Engineer: An arginine juts from a helix in this site, with other arginines around it and a greasy patch nearby. The target is a Frondihabitans glutaminase: MTDASGDSADSAQPAIDPAQAAADLERLLRATVERLDASGARDEALGEVRLPRGFGPFKTSVQIAPVGRAWRLGILLVTSDARLFRVGRITRATETGRPQSLSLSVEQRRAERVAATKGHFAEGEVVNFEYEAIALDPESLARGDGSLSIDGSRVVLAWNSPGDRRDLAAYLDEMFVLLFDS

The starting minibinder is: NFFDIDEEIYERAEKYAKKLLEKYKKNKSMSYNDILDEFEDWLDENYPDLEERQFQYLMFLAEIFLAKMSR

Analyst: That is the target's R109. All structures and binding effects here are computed estimates that only experiments could confirm.

Engineer: What does D to W at position 37 do? This aspartate, on the binder's second helix, forms salt bridges with target R92 and R113.

Analyst: The mutant comes out behind the start in the prediction. Tryptophan lies against target R92 and V126, and the binder shifts. Bulk seems a poor substitute for polar contacts here.

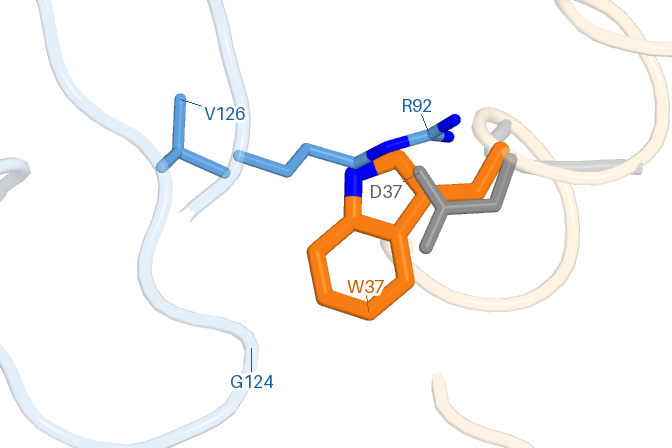
D to W at position 37 near R92 and V126, with the old binder overlaid on the new pose, the old side chain gray, the new orange and target residues blue. Only one of the repeated predictions is pictured each time, with dashes for its possible hydrogen bonds; the text counts only contacts that most of the models share.

Engineer: On the third helix, what about F to Q at position 55 with F to L at position 60? F55 rests on target R109, and F60 on R72, G74, L178 and L179.

Analyst: Far behind in the prediction. Glutamine still meets R109, but leucine keeps only L179. Lost aromatic surface may be the cost, at either position.

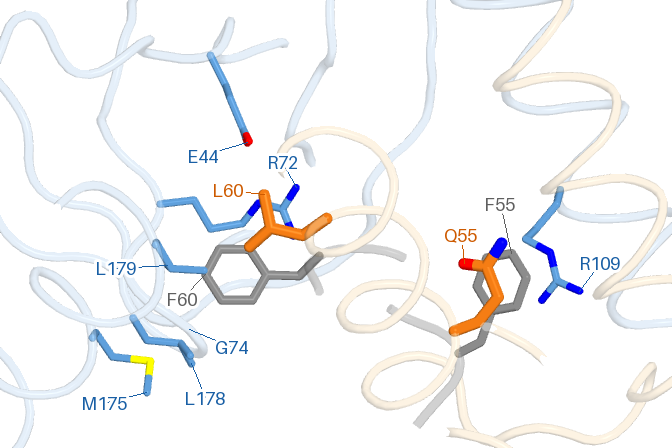
F to Q at position 55 and F to L at position 60, with R72, R109, L178 and L179.

Engineer: And E to R at position 52? This third-helix glutamate pairs with target R89 and R109.

Analyst: The prediction puts it far ahead, making it the best design so far. Arginine lies along R89 despite their like charges and forms a salt bridge with target E112. Binder Q56 also gains a hydrogen bond to target I90's backbone. Reaching an acid among so many arginines probably helps.

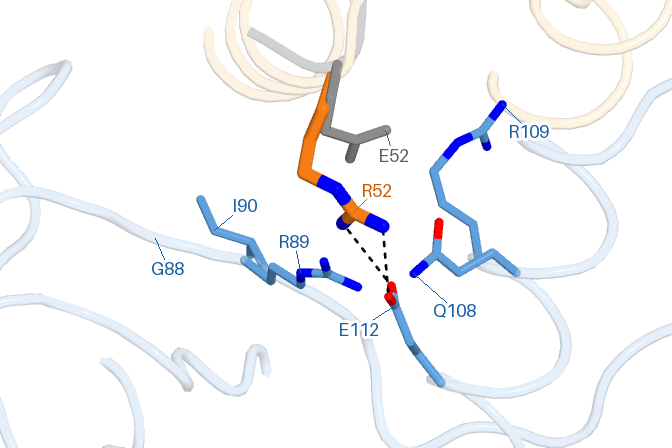
E to R at position 52, with R89, R109 and E112.

Engineer: Keeping R52, what of Q to T at position 56 with F to H at position 60? Q56 hydrogen-bonds to the backbone of target G88 and I90, while F60 covers the patch around L178.

Analyst: This mutant falls far behind in the prediction. Threonine only rests on I90, and histidine holds only R72. Shorter reach and lost hydrophobic contact could each contribute.

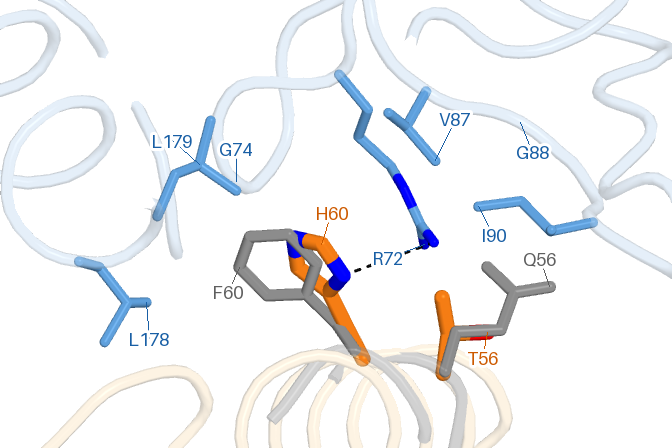
Q to T at position 56 and F to H at position 60, with R72, G88, I90 and L178.

Engineer: How about E to Q at position 40 and K to Q at position 68? E40 pairs with target R92, R109 and R113; K68 touches L179 and bonds to L178's backbone.

Analyst: They come out behind in the prediction. Q40 keeps just a hydrogen bond to R92, and Q68 turns to target S182. Removing an acid from the arginine cluster is a plausible cause, though not isolated.

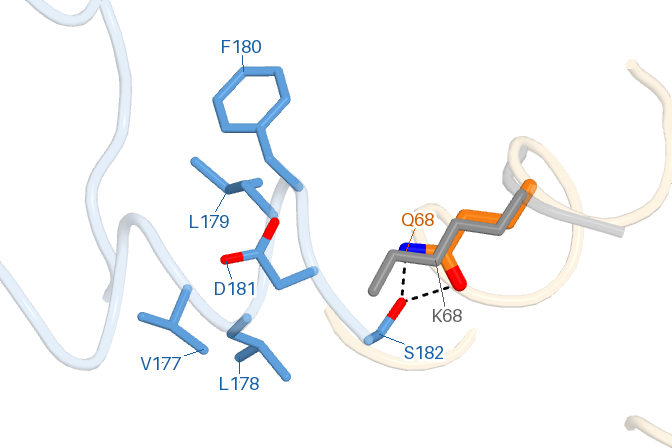
K to Q at position 68, with L178, L179 and S182.

Engineer: Suppose we take D to K at position 37 and F to N at position 55, which face target R92 and R113, and R109, respectively?

Analyst: The prediction has that behind too. Lysine merely grazes R92, while asparagine still meets R109. Charge repulsion or the missing ring could explain it.

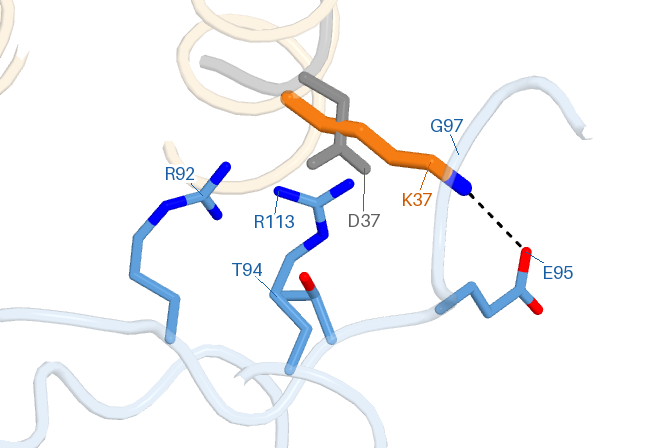
D to K at position 37, with R92, E95 and R113.

Engineer: What about F to Y at position 2 with F to W at position 60? F2, in the opening loop, touches target W159, Y171 and M175; F60 sits by R72, G74, L178 and L179.

Analyst: The mutant comes out about level in the prediction and is not kept. Tyrosine trades Y171 for a hydrogen bond to target E174, and tryptophan adds L73 and M175. The larger ring fits, without an evident net gain.

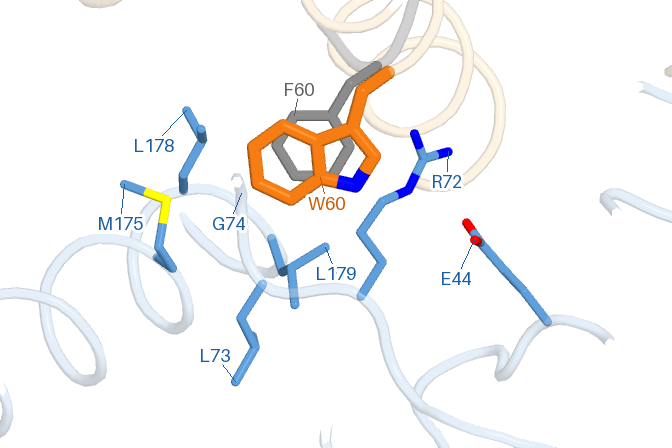
F to W at position 60, with R72, L73, M175 and L178.

Engineer: Then D to Y at position 44 with E to A at position 63? Binder D44 touches target V106 and pairs with R109 and R110. E63 pairs with target R72, close to the target's own E44.

Analyst: In the prediction it drops far behind. No reliable binding arrangement emerges, so the new contacts are unknown. Lost charge pairing is a possible cause.

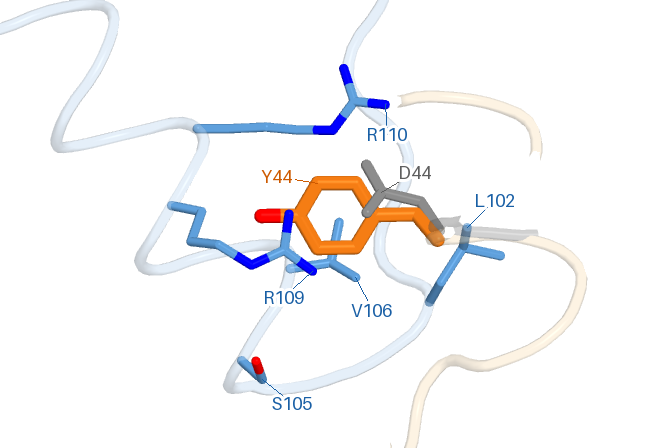
D to Y at position 44, overlaid on the earlier pose, with V106, R109 and R110.

Engineer: What does F to Q at position 55 do alone, replacing the ring against target R109?

Analyst: It lands behind in the prediction. Glutamine finds no lasting partner, the binder moves, and its D37 and E40 lose their salt bridges to target R92. The ring probably helps seat the binder.

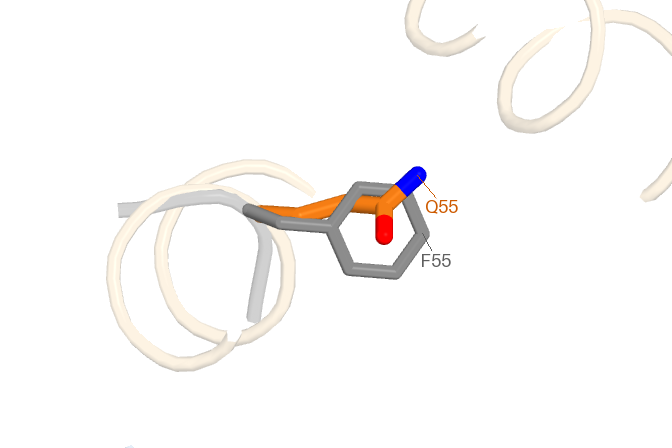
F to Q at position 55, with the old binder overlaid on the new pose.

Engineer: And F to L at position 2, where the ring meets target W159, Y171 and M175?

Analyst: The prediction is essentially unchanged, so F2 stays. Leucine touches W159 and N160, suggesting this loop does not need an aromatic residue there.

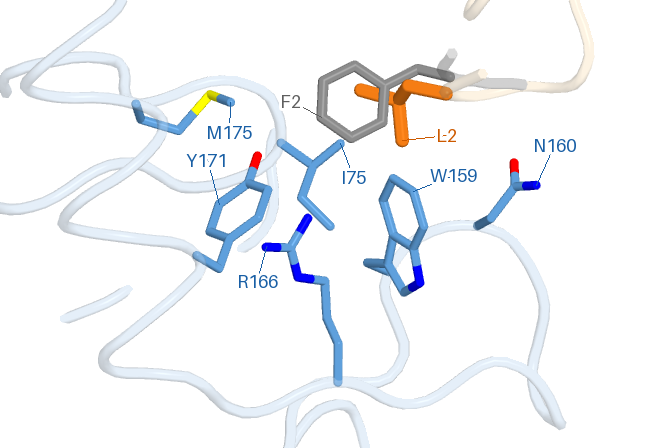
F to L at position 2, with W159, N160, Y171 and M175.

Engineer: What about D to N at position 37, removing the charge that pairs with target R92 and R113?

Analyst: It comes out about even in the prediction, and D37 stays. Asparagine hydrogen-bonds to the same arginines, so a compact polar group seems to matter more than charge.

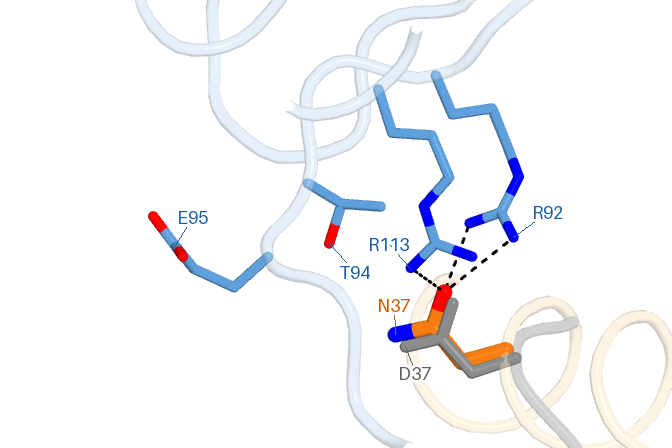
D to N at position 37, with R92 and R113.

Engineer: And P to V at position 48? This loop proline touches target L102, and its backbone bonds to S103.

Analyst: Neither ahead nor behind in the prediction, so proline remains. Valine only brushes target S103 and S105, implying that proline's contacts are dispensable.

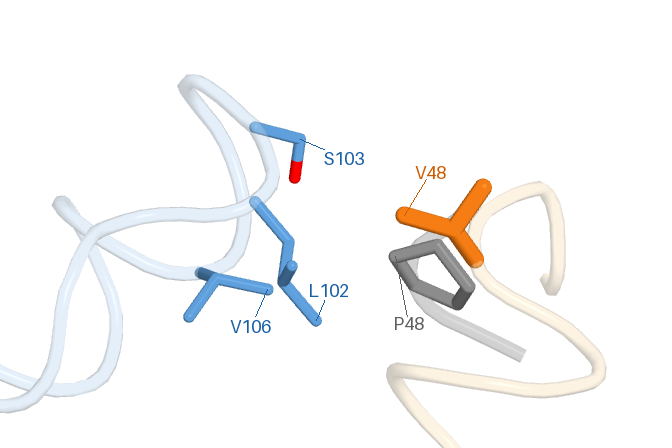
P to V at position 48, with L102, S103 and V106.

Engineer: In the same loop, what of L to Q at position 50? The leucine just skims target S105.

Analyst: That mutant ends up far behind in the prediction. Glutamine makes no stable contact, and the binder repositions. Leucine's slight target contact doesn't explain this; perhaps it supports the binder's own fold.

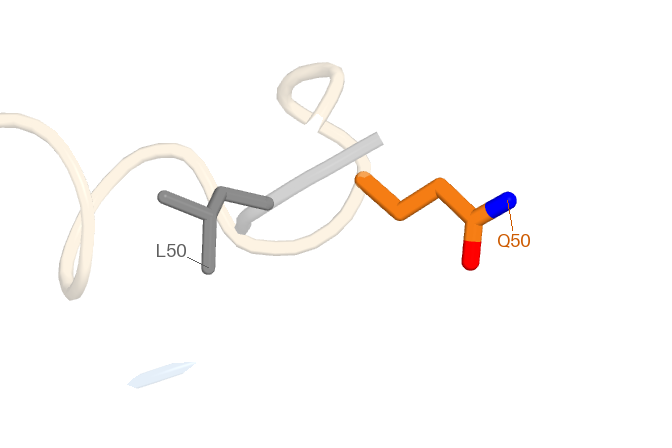
L to Q at position 50, with the old binder overlaid on the new pose.

Engineer: What about Y to E at position 32 with F to W at position 60? Y32, on the second helix, has no regular target partner; F60 lies over the patch around L178.

Analyst: The pair comes out ahead in the prediction and becomes the best design so far. E32 forms a salt bridge with target R42, and W60 extends to L73 and M175. Tryptophan brought no gain alongside Y2, which hints at the glutamate, but neither mutation is isolated.

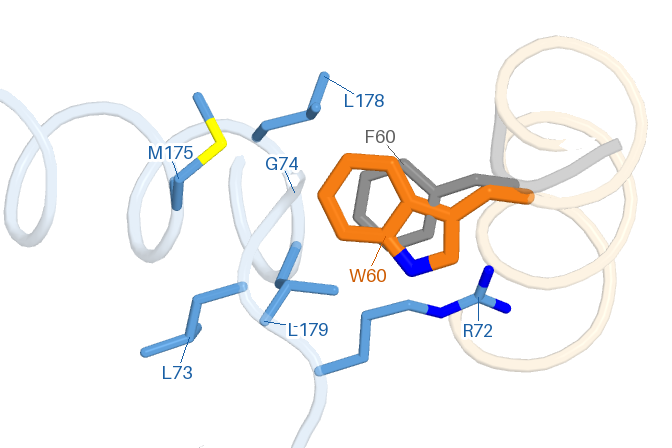
F to W at position 60, with R72, L73, M175 and L179.

Engineer: Carrying E32, R52 and W60, what does D to Y at position 44 do alone? The aspartate touches target V106 and pairs with R109 and R110.

Analyst: The prediction places it far behind. Tyrosine leans on R109 without salt bridges, and binder P48 loses its hold on target L102, S103 and S105. A small acid apparently suits this spot.

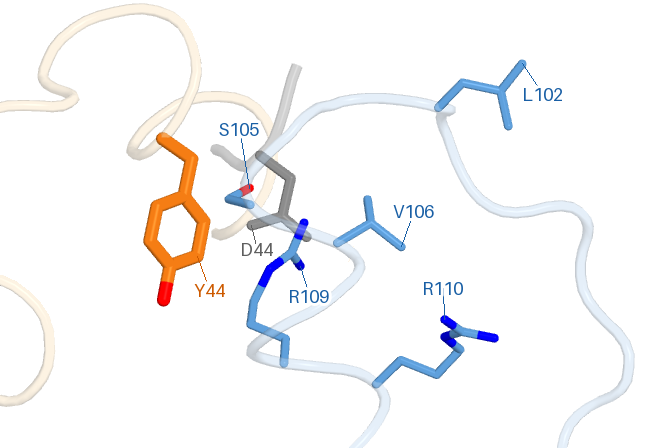
D to Y at position 44, with V106, R109 and R110.

Engineer: And L to R at position 50 with R to V at position 52? L50 skims target S105, while R52 lies along R89 and pairs with E112.

Analyst: This one also finishes far behind in the prediction. Neither new residue holds the target, and the binder moves. Losing either the leucine or the E112 pairing could be responsible.

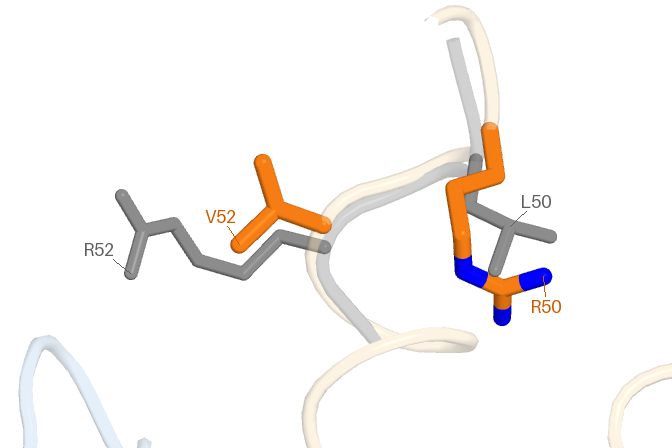
L to R at position 50 and R to V at position 52, with the old binder overlaid on the new pose.

Engineer: How about E to D at position 40 with E to P at position 51? E40 pairs with target R92, R109 and R113; E51, in the loop, has no consistent partner.

Analyst: They come out roughly level in the prediction and are not adopted. Aspartate keeps R92 and R113 but misses R109, and proline stays clear of the target. A shorter acid seems adequate.

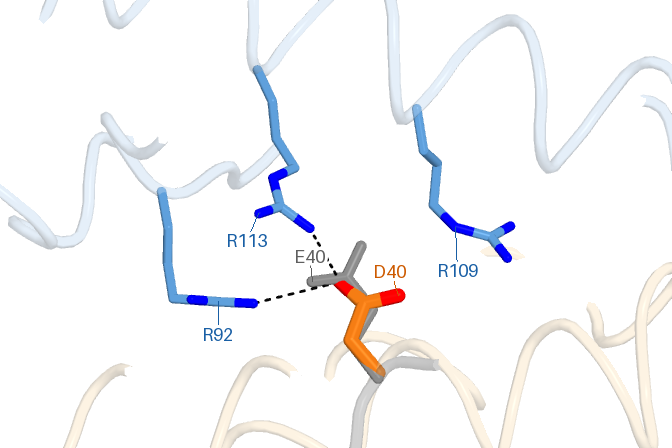
E to D at position 40, with R92, R109 and R113.

Engineer: What of R to D at position 52 with R to Q at position 71? R52 meets target R89 and E112; the terminal R71 touches F180 and bonds to L179's backbone.

Analyst: The mutant slips behind in the prediction. Aspartate pairs with target R89 and R109, much as the original glutamate did, while glutamine loses contact. That fits a preference for arginine at 52, though losing R71 may contribute.

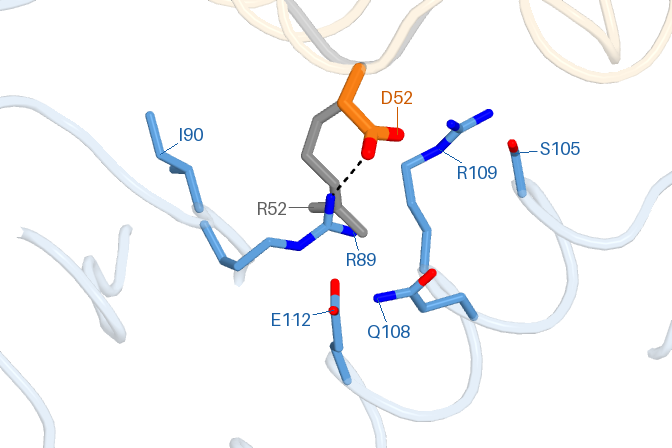
R to D at position 52, with R89, R109 and E112.

Engineer: Which design is best overall?

Analyst: The one with E32, R52 and W60, far ahead of the start in the prediction and with a confidently modelled interface: NFFDIDEEIYERAEKYAKKLLEKYKKNKSMSENDILDEFEDWLDENYPDLERRQFQYLMWLAEIFLAKMSR

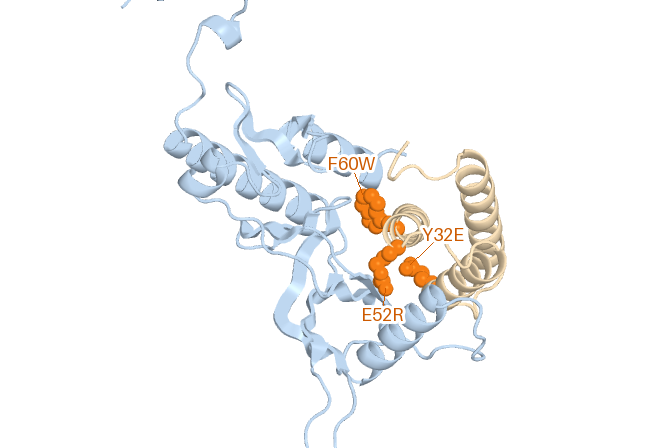
The final complex, with the target pale blue, the binder pale orange and side chains that differ from the start as orange spheres.

Engineer: So what does this target want from a binder?

Analyst: The predictions favor arginine at binder position 52 reaching target E112, and a small acid at 44 facing R109 and R110. They also support an acid at 40 and aspartate or asparagine at 37, facing R92 and R113. Phenylalanine at 55 belongs against R109, and leucine at 50 is worth keeping despite its slight contact.

On evidence from paired mutations, they favor a large hydrophobic ring at 60 over target L178 and L179, glutamine at 56 reaching the target backbone, and glutamate at 32 beside R42. Positions 2 and 48 look tolerant. The changes to avoid are bulky rings at 37 or 44, polar replacements at 50 or 55, a smaller side chain at 60, and an acid at 52, however inviting the nearby arginines look.